The binder covered a surface of the target made mostly of β-strands and bordered by loops. Small side chains such as alanine, glycine and serine filled much of it, with charged residues around the edges. The target was an MmpS family membrane protein from Flavobacteriaceae, possibly just one domain of it, and the binder was a helical miniprotein of 83 residues.

Target sequence: MKKTIYLLVFSLSFCLISCSSDDDSASEPRNIKYEITGNYAGRLTVVYSDKGGNSQTINVNSLPWSESLTVDSDISAIALAAGNSGVDNPGAEGESITLKIYRNGEVVEESTATATDNGFIELGISYSFDL

Starting binder: DDVDEDDIIEILKRLIRRVQRLRRKLSRGDPDPDEVAKLLDDIEKIADGISKDDDIDDENVRVRLRFIRASMDTLDRLLDRRR

Co-folded model of the target and the binder:
């Protein structure tokens, strides 16, 4: 029943030992930052992967926006998406967003989208720890 | 608008969990390539059917579809590496 908790406690002890070892890719940190920048003045619906690989959905009303978290070691990939359908508090045609995913302070994924008619905008990116 | 919007959001949440489960299988190094390809195909068909339905124009649905499609792109790359 509580096998996952016992494994976490056991892994925590070995993690301290592993933290003394450099260059082991299994010990590399998974400190992730999601970031959205740009001049899009409208509301964005944003979906991103949390530390356990589940999606979280929020509204973002002003840029820049960011969210930082440490992703669990058993997660193989993460994603970030943002958009406005052009109906509820959109921005304007020609305005843009840039989505980034940082790992340990370095950009690992990046893409830019520009709003079309009625402020419609939509973009998603994803990063794999195993590629 | 019917209650289909809330039902569709729940379907998309389940698809996200299925994608995550598939990625975990690949990470463990214990994939059945045919099982993985079938699950990916099933997810893609569901996402495509939702995106083509003119009555489904909800922003939360569309953004979650972009999230799923981005996630599937990384999964396709992982499958190609395992060939």
């Amino acid at each position: 029943m509580k096998k996952t908790i016992y494994l976490l406690v056991f892994s925590l002890s070995f993690c301290l030992i592993s933290c003394s070892s450099d260059d082991d890719s299994a010990s590399e940190p998974r400190n992730i930052k999601y970031e959205i920048t740009g001049n899009y003045a409208g509301r964005l619906t944003v979906v991103y992967s949390d530390k356990g690989g589940n999606s979280q959905t929020i509204n973002v009303n002003s840029l820049p926006w960011s969210e930082s978290l440490t992703v669990d070691s058993d997660i193989s990939a993460i994603a970030l998406a943002a958009g406005n359908s052009g109906v509820d508090n959109p921005g304007a045609e020609g305005e843009s967003i840039t989505l980034k995913i940082y790992r340990n302070g370095e950009v690992v994924e990046e893409s830019t989208a520009t709003a079309t008619d009625n402020g419609f905008i939509e973009l998603g990116i994803s990063y794999s720890f195993d590629l | 608008d019917d209650v289909d919007e809330d039902d569709i959001i729940e379907i998309l949440k389940r698809l996200i969990r299925r994608v995550q489960r598939l990625r975990r299988k690949l990470s463990r190094g214990d994939p059945d390539p045919d099982e993985v390809a079938k699950l990916l195909d099933d997810i893609e068909k569901i996402a495509d059917g939702i995106s083509k339905d003119d009555d489904i124009d909800d922003e939360n649905v569309r953004v979650r579809l972009r999230f799923i499609r981005a996630s599937m792109d990384t999964l396709d790359r992982l499958l190609d590496r395992r060939r």

All structures and outcomes here are a model's predictions, plausible but never checked by experiment. Each variant was made from, and compared with, the best design up to that point, called the reference. Edits always refer to binder residues.

## Variant 1: position 23

Arg23Ile replaced a helix 1 arginine that lay against target Ala77. In simulations of the complex, the variant was predicted to bind more favorably than the starting design, and it became the reference. The isoleucine kept that contact and added target Ser76. A compact, nonpolar side chain probably suited the alanine's methyl group better than a flexible, charged one.

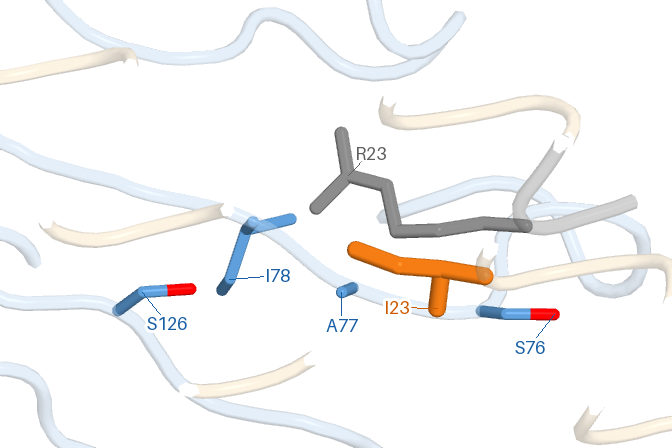
Arg23Ile near target Ser76, Ala77 and Ile78, with the old side chain gray, the new one orange and target residues blue. Throughout, dashed lines are the polar contacts of just the one model drawn; the text counts only contacts that most of the models share.

## Variant 2: positions 20, 24, 62 and 78

In Gln20Lys/Arg24Gln/Arg62Tyr/Leu78Ile, the first three original residues only grazed the target, while Leu78 rested on target Leu131. What these edits produced was much weaker predicted binding, so they were dropped. Lys20 met target Gly53 and Gln24 hydrogen-bonded to the backbone of target Asp74, but the binder moved. Its Arg66 lost a salt bridge to target Glu122, and its Glu59 came near the like-charged target Asp88. These changes may have outweighed the gains.

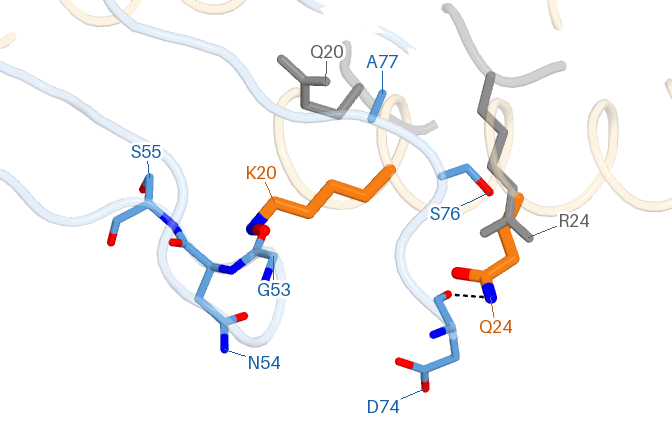
Gln20Lys and Arg24Gln near target Gly53, Asp74 and Ser76.

## Variant 3: positions 20, 63, 70 and 78

Gln20Lys/Val63Ala/Ala70Ile/Leu78Ile paired two of those edits with two in the middle of helix 3. Val63 sat among target Thr45, Val47, Ala81, Ala82 and Gly83, and Ala70 lay over target Gly124 and Ile125. The variant was predicted to bind far worse and was discarded. Ala63 retained only target Thr45, Ile70 extended to target Ser126, and the binder again settled differently. Shrinking one close-fitting side chain while enlarging another plausibly unseated the helix, though no edit could be blamed individually.

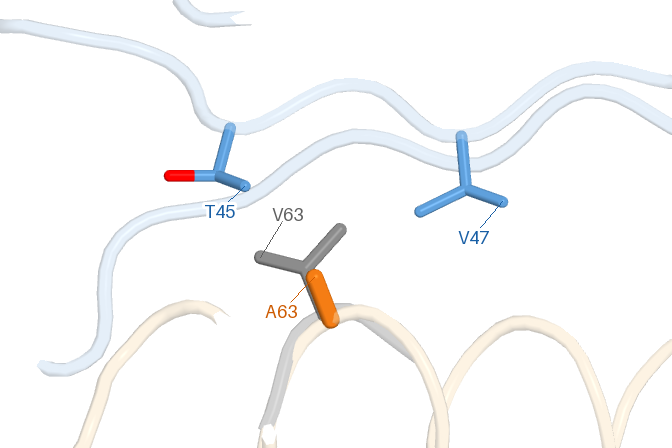
Val63Ala beside target Thr45 and Val47, with the old binder laid onto the new pose.

## Variant 4: position 81

Arg81Asn shortened an arginine that hydrogen-bonded to the backbone of target Asp130 and leaned on target Leu131. Were it adopted, the model indicated, the target would be held more weakly, so the arginine stayed. Asparagine lost the hydrogen bond and only brushed the leucine, probably for lack of reach.

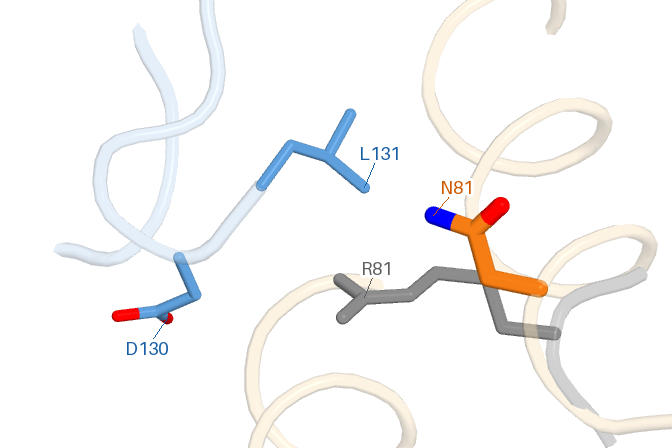
Arg81Asn beside target Asp130 and Leu131.

## Variant 5: position 78

Leu78Tyr put an aromatic ring in place of the leucine resting on target Leu131. Predicted binding went down relative to the reference, and the edit was not kept. The tyrosine touched both target Asp130 and Leu131, and hydrogen bonds appeared elsewhere, so the contacts did not explain the loss.

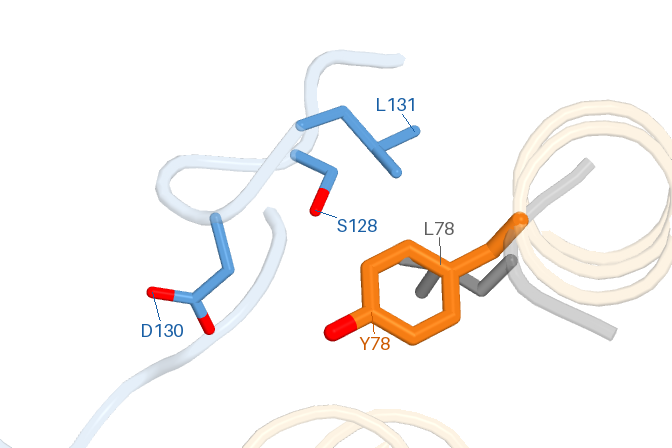
Leu78Tyr near target Ser128, Asp130 and Leu131.

## Variant 6: position 78

Leu78Ala trimmed the same neighbor of target Leu131 to a methyl group. The model suggested that this hindered recognition, and leucine remained. Alanine still touched the target leucine, but binder Arg81 lost its hydrogen bond to the backbone of target Asp130. Together with the tyrosine result, this suggested a preference for a medium-sized nonpolar side chain.

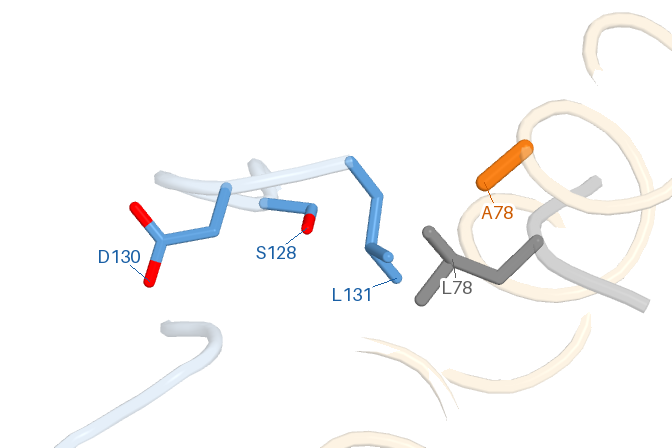
Leu78Ala near target Ser128, Asp130 and Leu131.

## Variant 7: position 59

Glu59Lys reversed a charge in helix 3. The glutamate formed a salt bridge with target Arg43, hydrogen-bonded to target Thr45 and the Ser85 backbone, and lay along target Gly83 and Asn84. The variant was computed to bind less favorably than the reference and was set aside. Lysine traded all of this for a salt bridge with target Asp88, apparently a poor substitute for staying close to the loop at target Ser85.

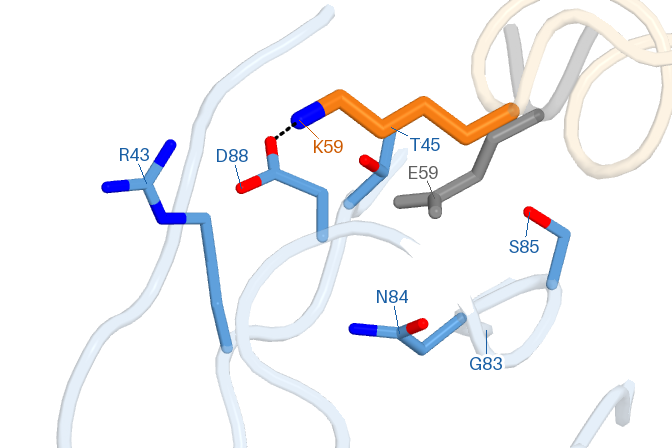
Glu59Lys among target Arg43, Thr45, Ser85 and Asp88.

## Variant 8: position 59

Glu59Ser removed the charge and much of the length of that same partner of target Arg43, Thr45 and Ser85. What it produced was tighter predicted binding, making it the new reference. Serine hydrogen-bonded to both the backbone and side chain of target Ser85, and the backbone of binder Asp57 joined in. The salt bridge was thus dispensable. A short polar residue probably let the binder nestle against this loop better than either long, charged one.

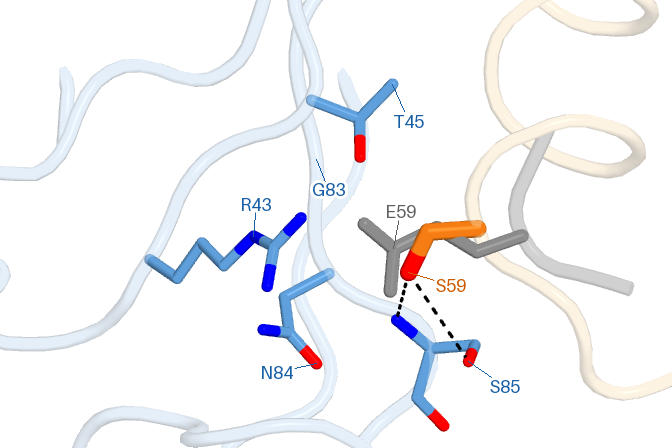
Glu59Ser among target Arg43, Thr45, Asn84 and Ser85.

## Variant 9: position 77

Arg77Lys exchanged a helix 3 arginine that paired with target Glu109 and lay against target Leu131. The variant was predicted to bind about as well, and the reference stood. Lysine lost the salt bridge but kept the leucine contact, suggesting that the hydrocarbon part of the side chain mattered more than the charge pair.

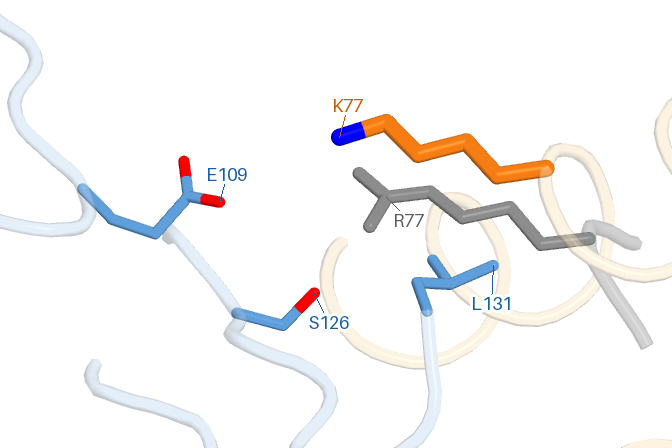
Arg77Lys near target Glu109, Ser126 and Leu131.

## Variant 10: position 28

Arg28Lys altered a helix 1 residue that formed a salt bridge with target Asp130 and hydrogen-bonded to the target Ser73 backbone, close to the positive target Arg30. With this edit, the target was expected to be held equally tightly, so it was not adopted. Lysine kept the salt bridge and gave up both the hydrogen bond and the like-charge encounter, changes that may have cancelled.

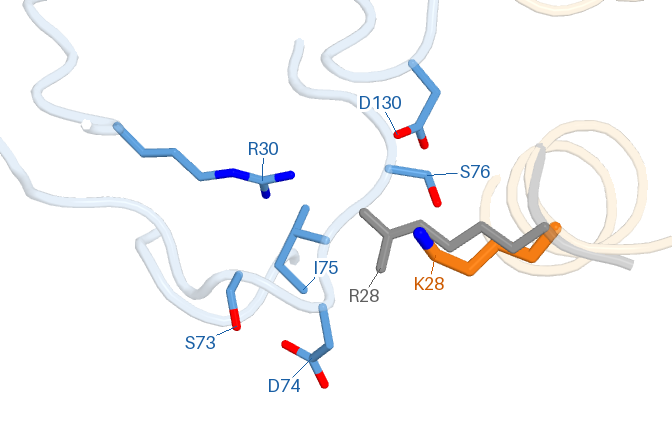
Arg28Lys near target Arg30, Ser73 and Asp130.

## Variant 11: positions 24, 27, 64 and 81

Arg24Glu/Ser27Thr/Arg64Ser/Arg81Asn spanned both contacting helices. Arg24 skimmed target Asp74 and Ser76, Ser27 touched target Asp130, Arg64 hydrogen-bonded to target Thr57, and Arg81 held target Asp130 and Leu131. Predicted binding was level with the reference, which stayed in place. Glu24 and Thr27 both hydrogen-bonded to target Ser76, while Ser64 and Asn81 hardly reached the target. Because Arg81Asn alone had been unfavorable, the new helix 1 bonds may have compensated.

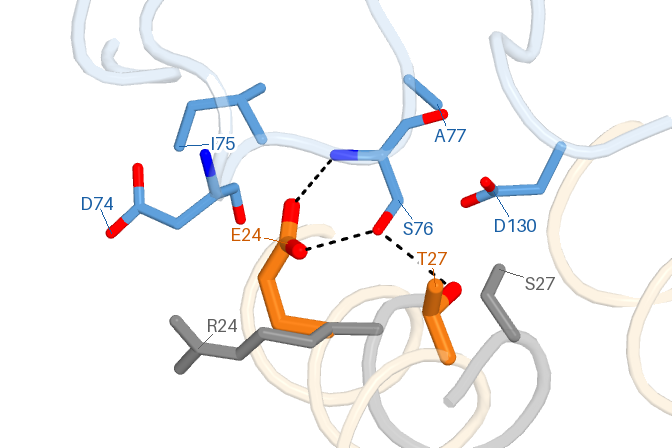
Arg24Glu and Ser27Thr near target Ile75, Ser76 and Asp130.

## Variant 12: positions 1, 57, 66 and 71

In Asp1Ser/Asp57Lys/Arg66Ala/Ser71Tyr, Asp1 had no lasting target contact, and Asp57, in a loop, met target Ser85 and Val87. Arg66 lay across target Ala81, Glu122 and Leu123, while Ser71 scarcely reached target Ala79 and Ser126. The model suggested enhanced recognition, and all four edits entered the reference.

Tyr71 spread over target Ala77, Ile78 and Ala79, hydrogen-bonding to target Ser49 and the Ala77 backbone. Lys57 kept the old contacts, Ala66 touched only target Glu122, and Ser1 remained uninvolved. A ring covering small side chains, with its hydroxyl anchored, was a plausible source of the gain, but that edit was never tested alone.

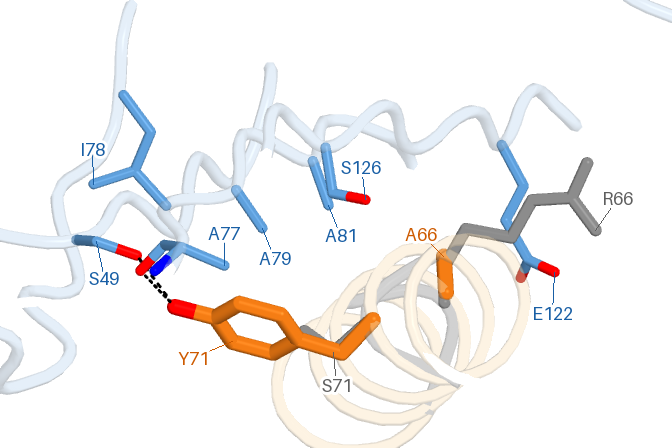
Arg66Ala and Ser71Tyr near target Ser49, Ala77, Ala79 and Glu122.

## Variant 13: positions 64, 67, 78 and 81

Arg64Asn/Phe67Tyr/Leu78Met/Arg81Gly ran along helix 3. Phe67 covered target Val47, Tyr48, Ser55, Ala79, Leu80 and Ala81. Arg64 bonded to target Thr57, and Leu78 and Arg81 held the region around target Leu131. In simulations, the variant was predicted to bind far less favorably and was rejected.

Tyr67 gained a hydrogen bond to target Ser49 but lost target Leu80. Asn64 switched to target Val47, Met78 kept the leucine contact, and Gly81 made none. Losing the arginine at 81 probably contributed, and glycine also tends to destabilize helices.

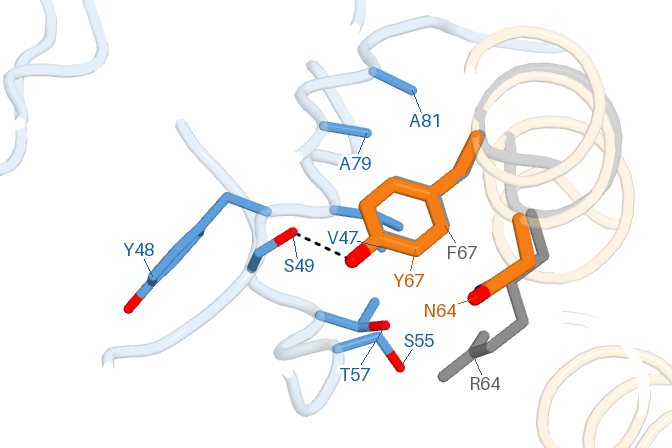
Phe67Tyr and Arg64Asn near target Val47, Ser49, Thr57 and Ala79.

## Variant 14: positions 23, 24, 63 and 67

Ile23Tyr/Arg24Gln/Val63Ala/Phe67Tyr changed the residues meeting target Ala77 and the Asp74 backbone, plus the valine and phenylalanine flanking target Val47. The result was much weaker predicted binding, and the reference was retained. Tyr23 added a hydrogen bond to target Ser128, and Gln24 kept the backbone bond. As before, Ala63 touched only target Thr45, and Tyr67 exchanged target Leu80 for Ser49. Extra hydrogen bonds apparently could not make up for poorer central packing.

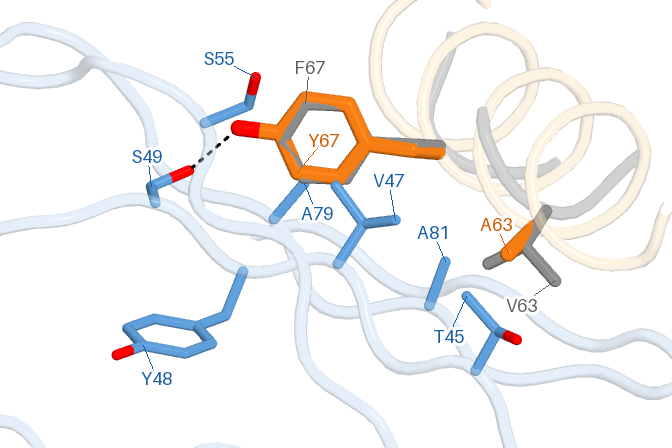
Phe67Tyr and Val63Ala near target Thr45, Val47, Ser49 and Ala81.

## Variant 15: position 10

Glu10Arg reversed the charge of a helix 1 residue with no persistent target contact. The variant was predicted to bind about equally well and was not carried forward. The arginine also stayed clear of the target, which likely explained the indifference.

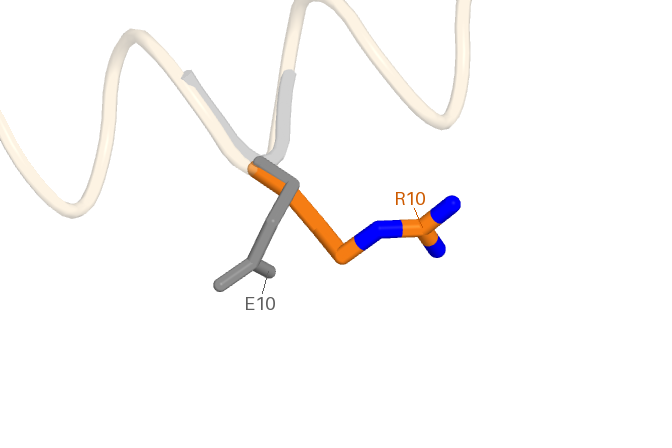
Glu10Arg, with no target residue close enough to be drawn.

## Variant 16: position 24

Arg24Lys replaced the arginine that hydrogen-bonded to the backbone of target Asp74. Had it been adopted, the modelled hold on the target would have been about the same, so the reference stood. Lysine made the same bond, suggesting that either long donor could serve.

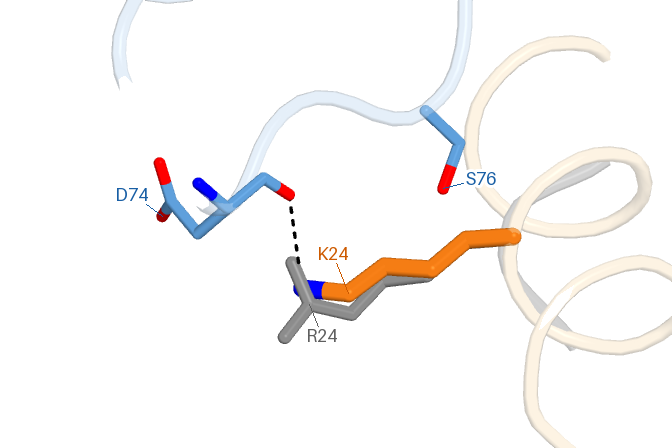
Arg24Lys beside target Asp74 and Ser76.

## Variant 17: positions 28, 66, 71 and 77

In Arg28Phe/Ala66His/Tyr71Phe/Arg77Asn, the two arginines formed salt bridges with target Asp130 and Glu109, respectively. Ala66 touched target Glu122, and Tyr71 bonded to target Ser49 and Ala77. Predicted binding fell below the reference, and the edits were dropped. Phe71 preserved the ring contacts but, lacking a hydroxyl, lost the hydrogen bonds. Phe28 and Asn77 made only glancing contact. His66 gained a hydrogen bond to target Glu122, probably too little to offset the combined losses.

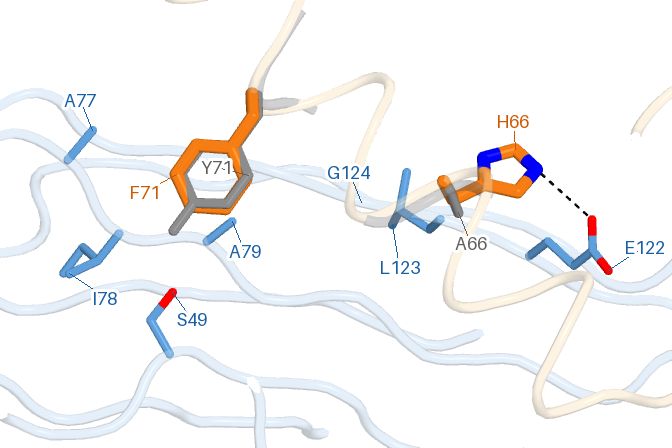
Tyr71Phe and Ala66His near target Ser49, Ala77, Ala79 and Glu122.

## Variant 18: positions 57, 66, 67 and 71

Lys57Glu/Ala66Val/Phe67Tyr/Tyr71Leu changed the residues beside target Val87 and Glu122, along with both rings over target Ala79. The model suggested that recognition was severely hindered, and none of the edits was kept. Glu57 preserved the loop contacts and Val66 added target Ala81 and Leu123, but Leu71 retained only target Ala79. Tyr67 again bonded to target Ser49 and lost Leu80. Reduced coverage of the strands was a likely cause. Every variant containing Phe67Tyr had fared far worse, though always alongside other edits.

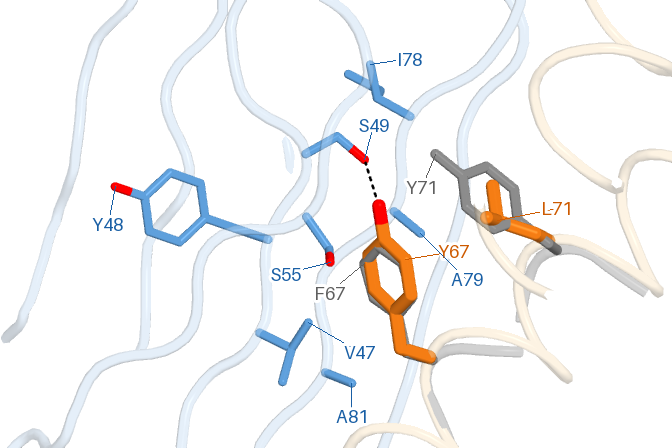
Phe67Tyr and Tyr71Leu near target Val47, Ser49, Ile78 and Ala79.

## Variant 19: position 81

Arg81Ala cut back the arginine holding target Leu131 and the Asp130 backbone. The variant was computed to bind less favorably, and the arginine was kept. Alanine made no lasting contact. Since alanine suits helices well, lost reach was the likelier reason, as with asparagine.

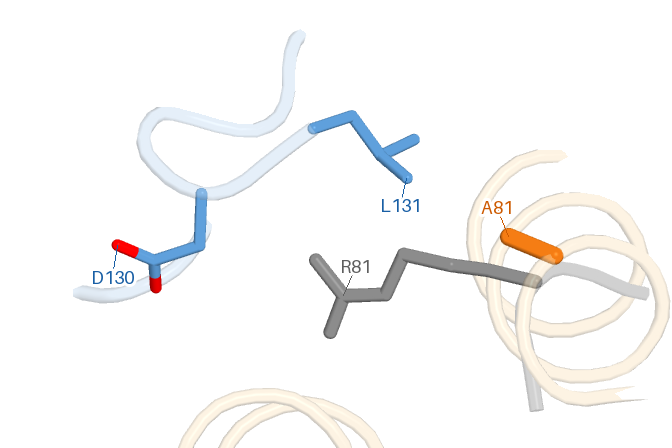
Arg81Ala beside target Asp130 and Leu131.

## What the predictions favor

The best design was variant 12, which differed from the start by Asp1Ser/Arg23Ile/Asp57Lys/Glu59Ser/Arg66Ala/Ser71Tyr. It was predicted to bind far better than the start, with a confidently modelled interface.

Final binder: SDVDEDDIIEILKRLIRRVQRLIRKLSRGDPDPDEVAKLLDDIEKIADGISKDDDIKDSNVRVRLAFIRAYMDTLDRLLDRRR

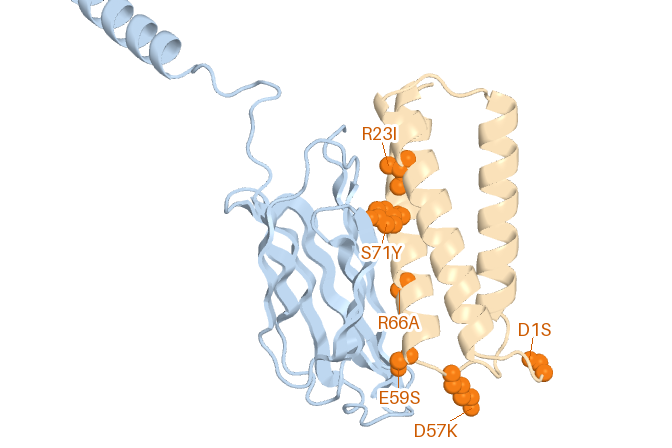
The final complex, with the target pale blue, the binder pale orange and side chains that differ from the start as orange spheres.

The predictions favored a binder whose helix 3 covered the target's small strand residues: valine at 63, phenylalanine at 67, a small residue at 70, and tyrosine at 71 with its hydroxyl anchored. That picture rested on contacts and combined edits. Single edits gave firmer support to isoleucine at 23 against target Ala77, a short polar serine at 59 against target Ser85, leucine at 78 against target Leu131, and a long arginine at 81 reaching the target Asp130 backbone.

Lysine could stand in for arginine at binder positions 24, 28 and 77, and position 10 tolerated a charge reversal. The predictions argued against lysine at 59, tyrosine or alanine at 78, and short side chains at 81. More tentatively, they argued against shrinking Val63, adding a hydroxyl to Phe67, or giving up central packing for extra hydrogen bonds.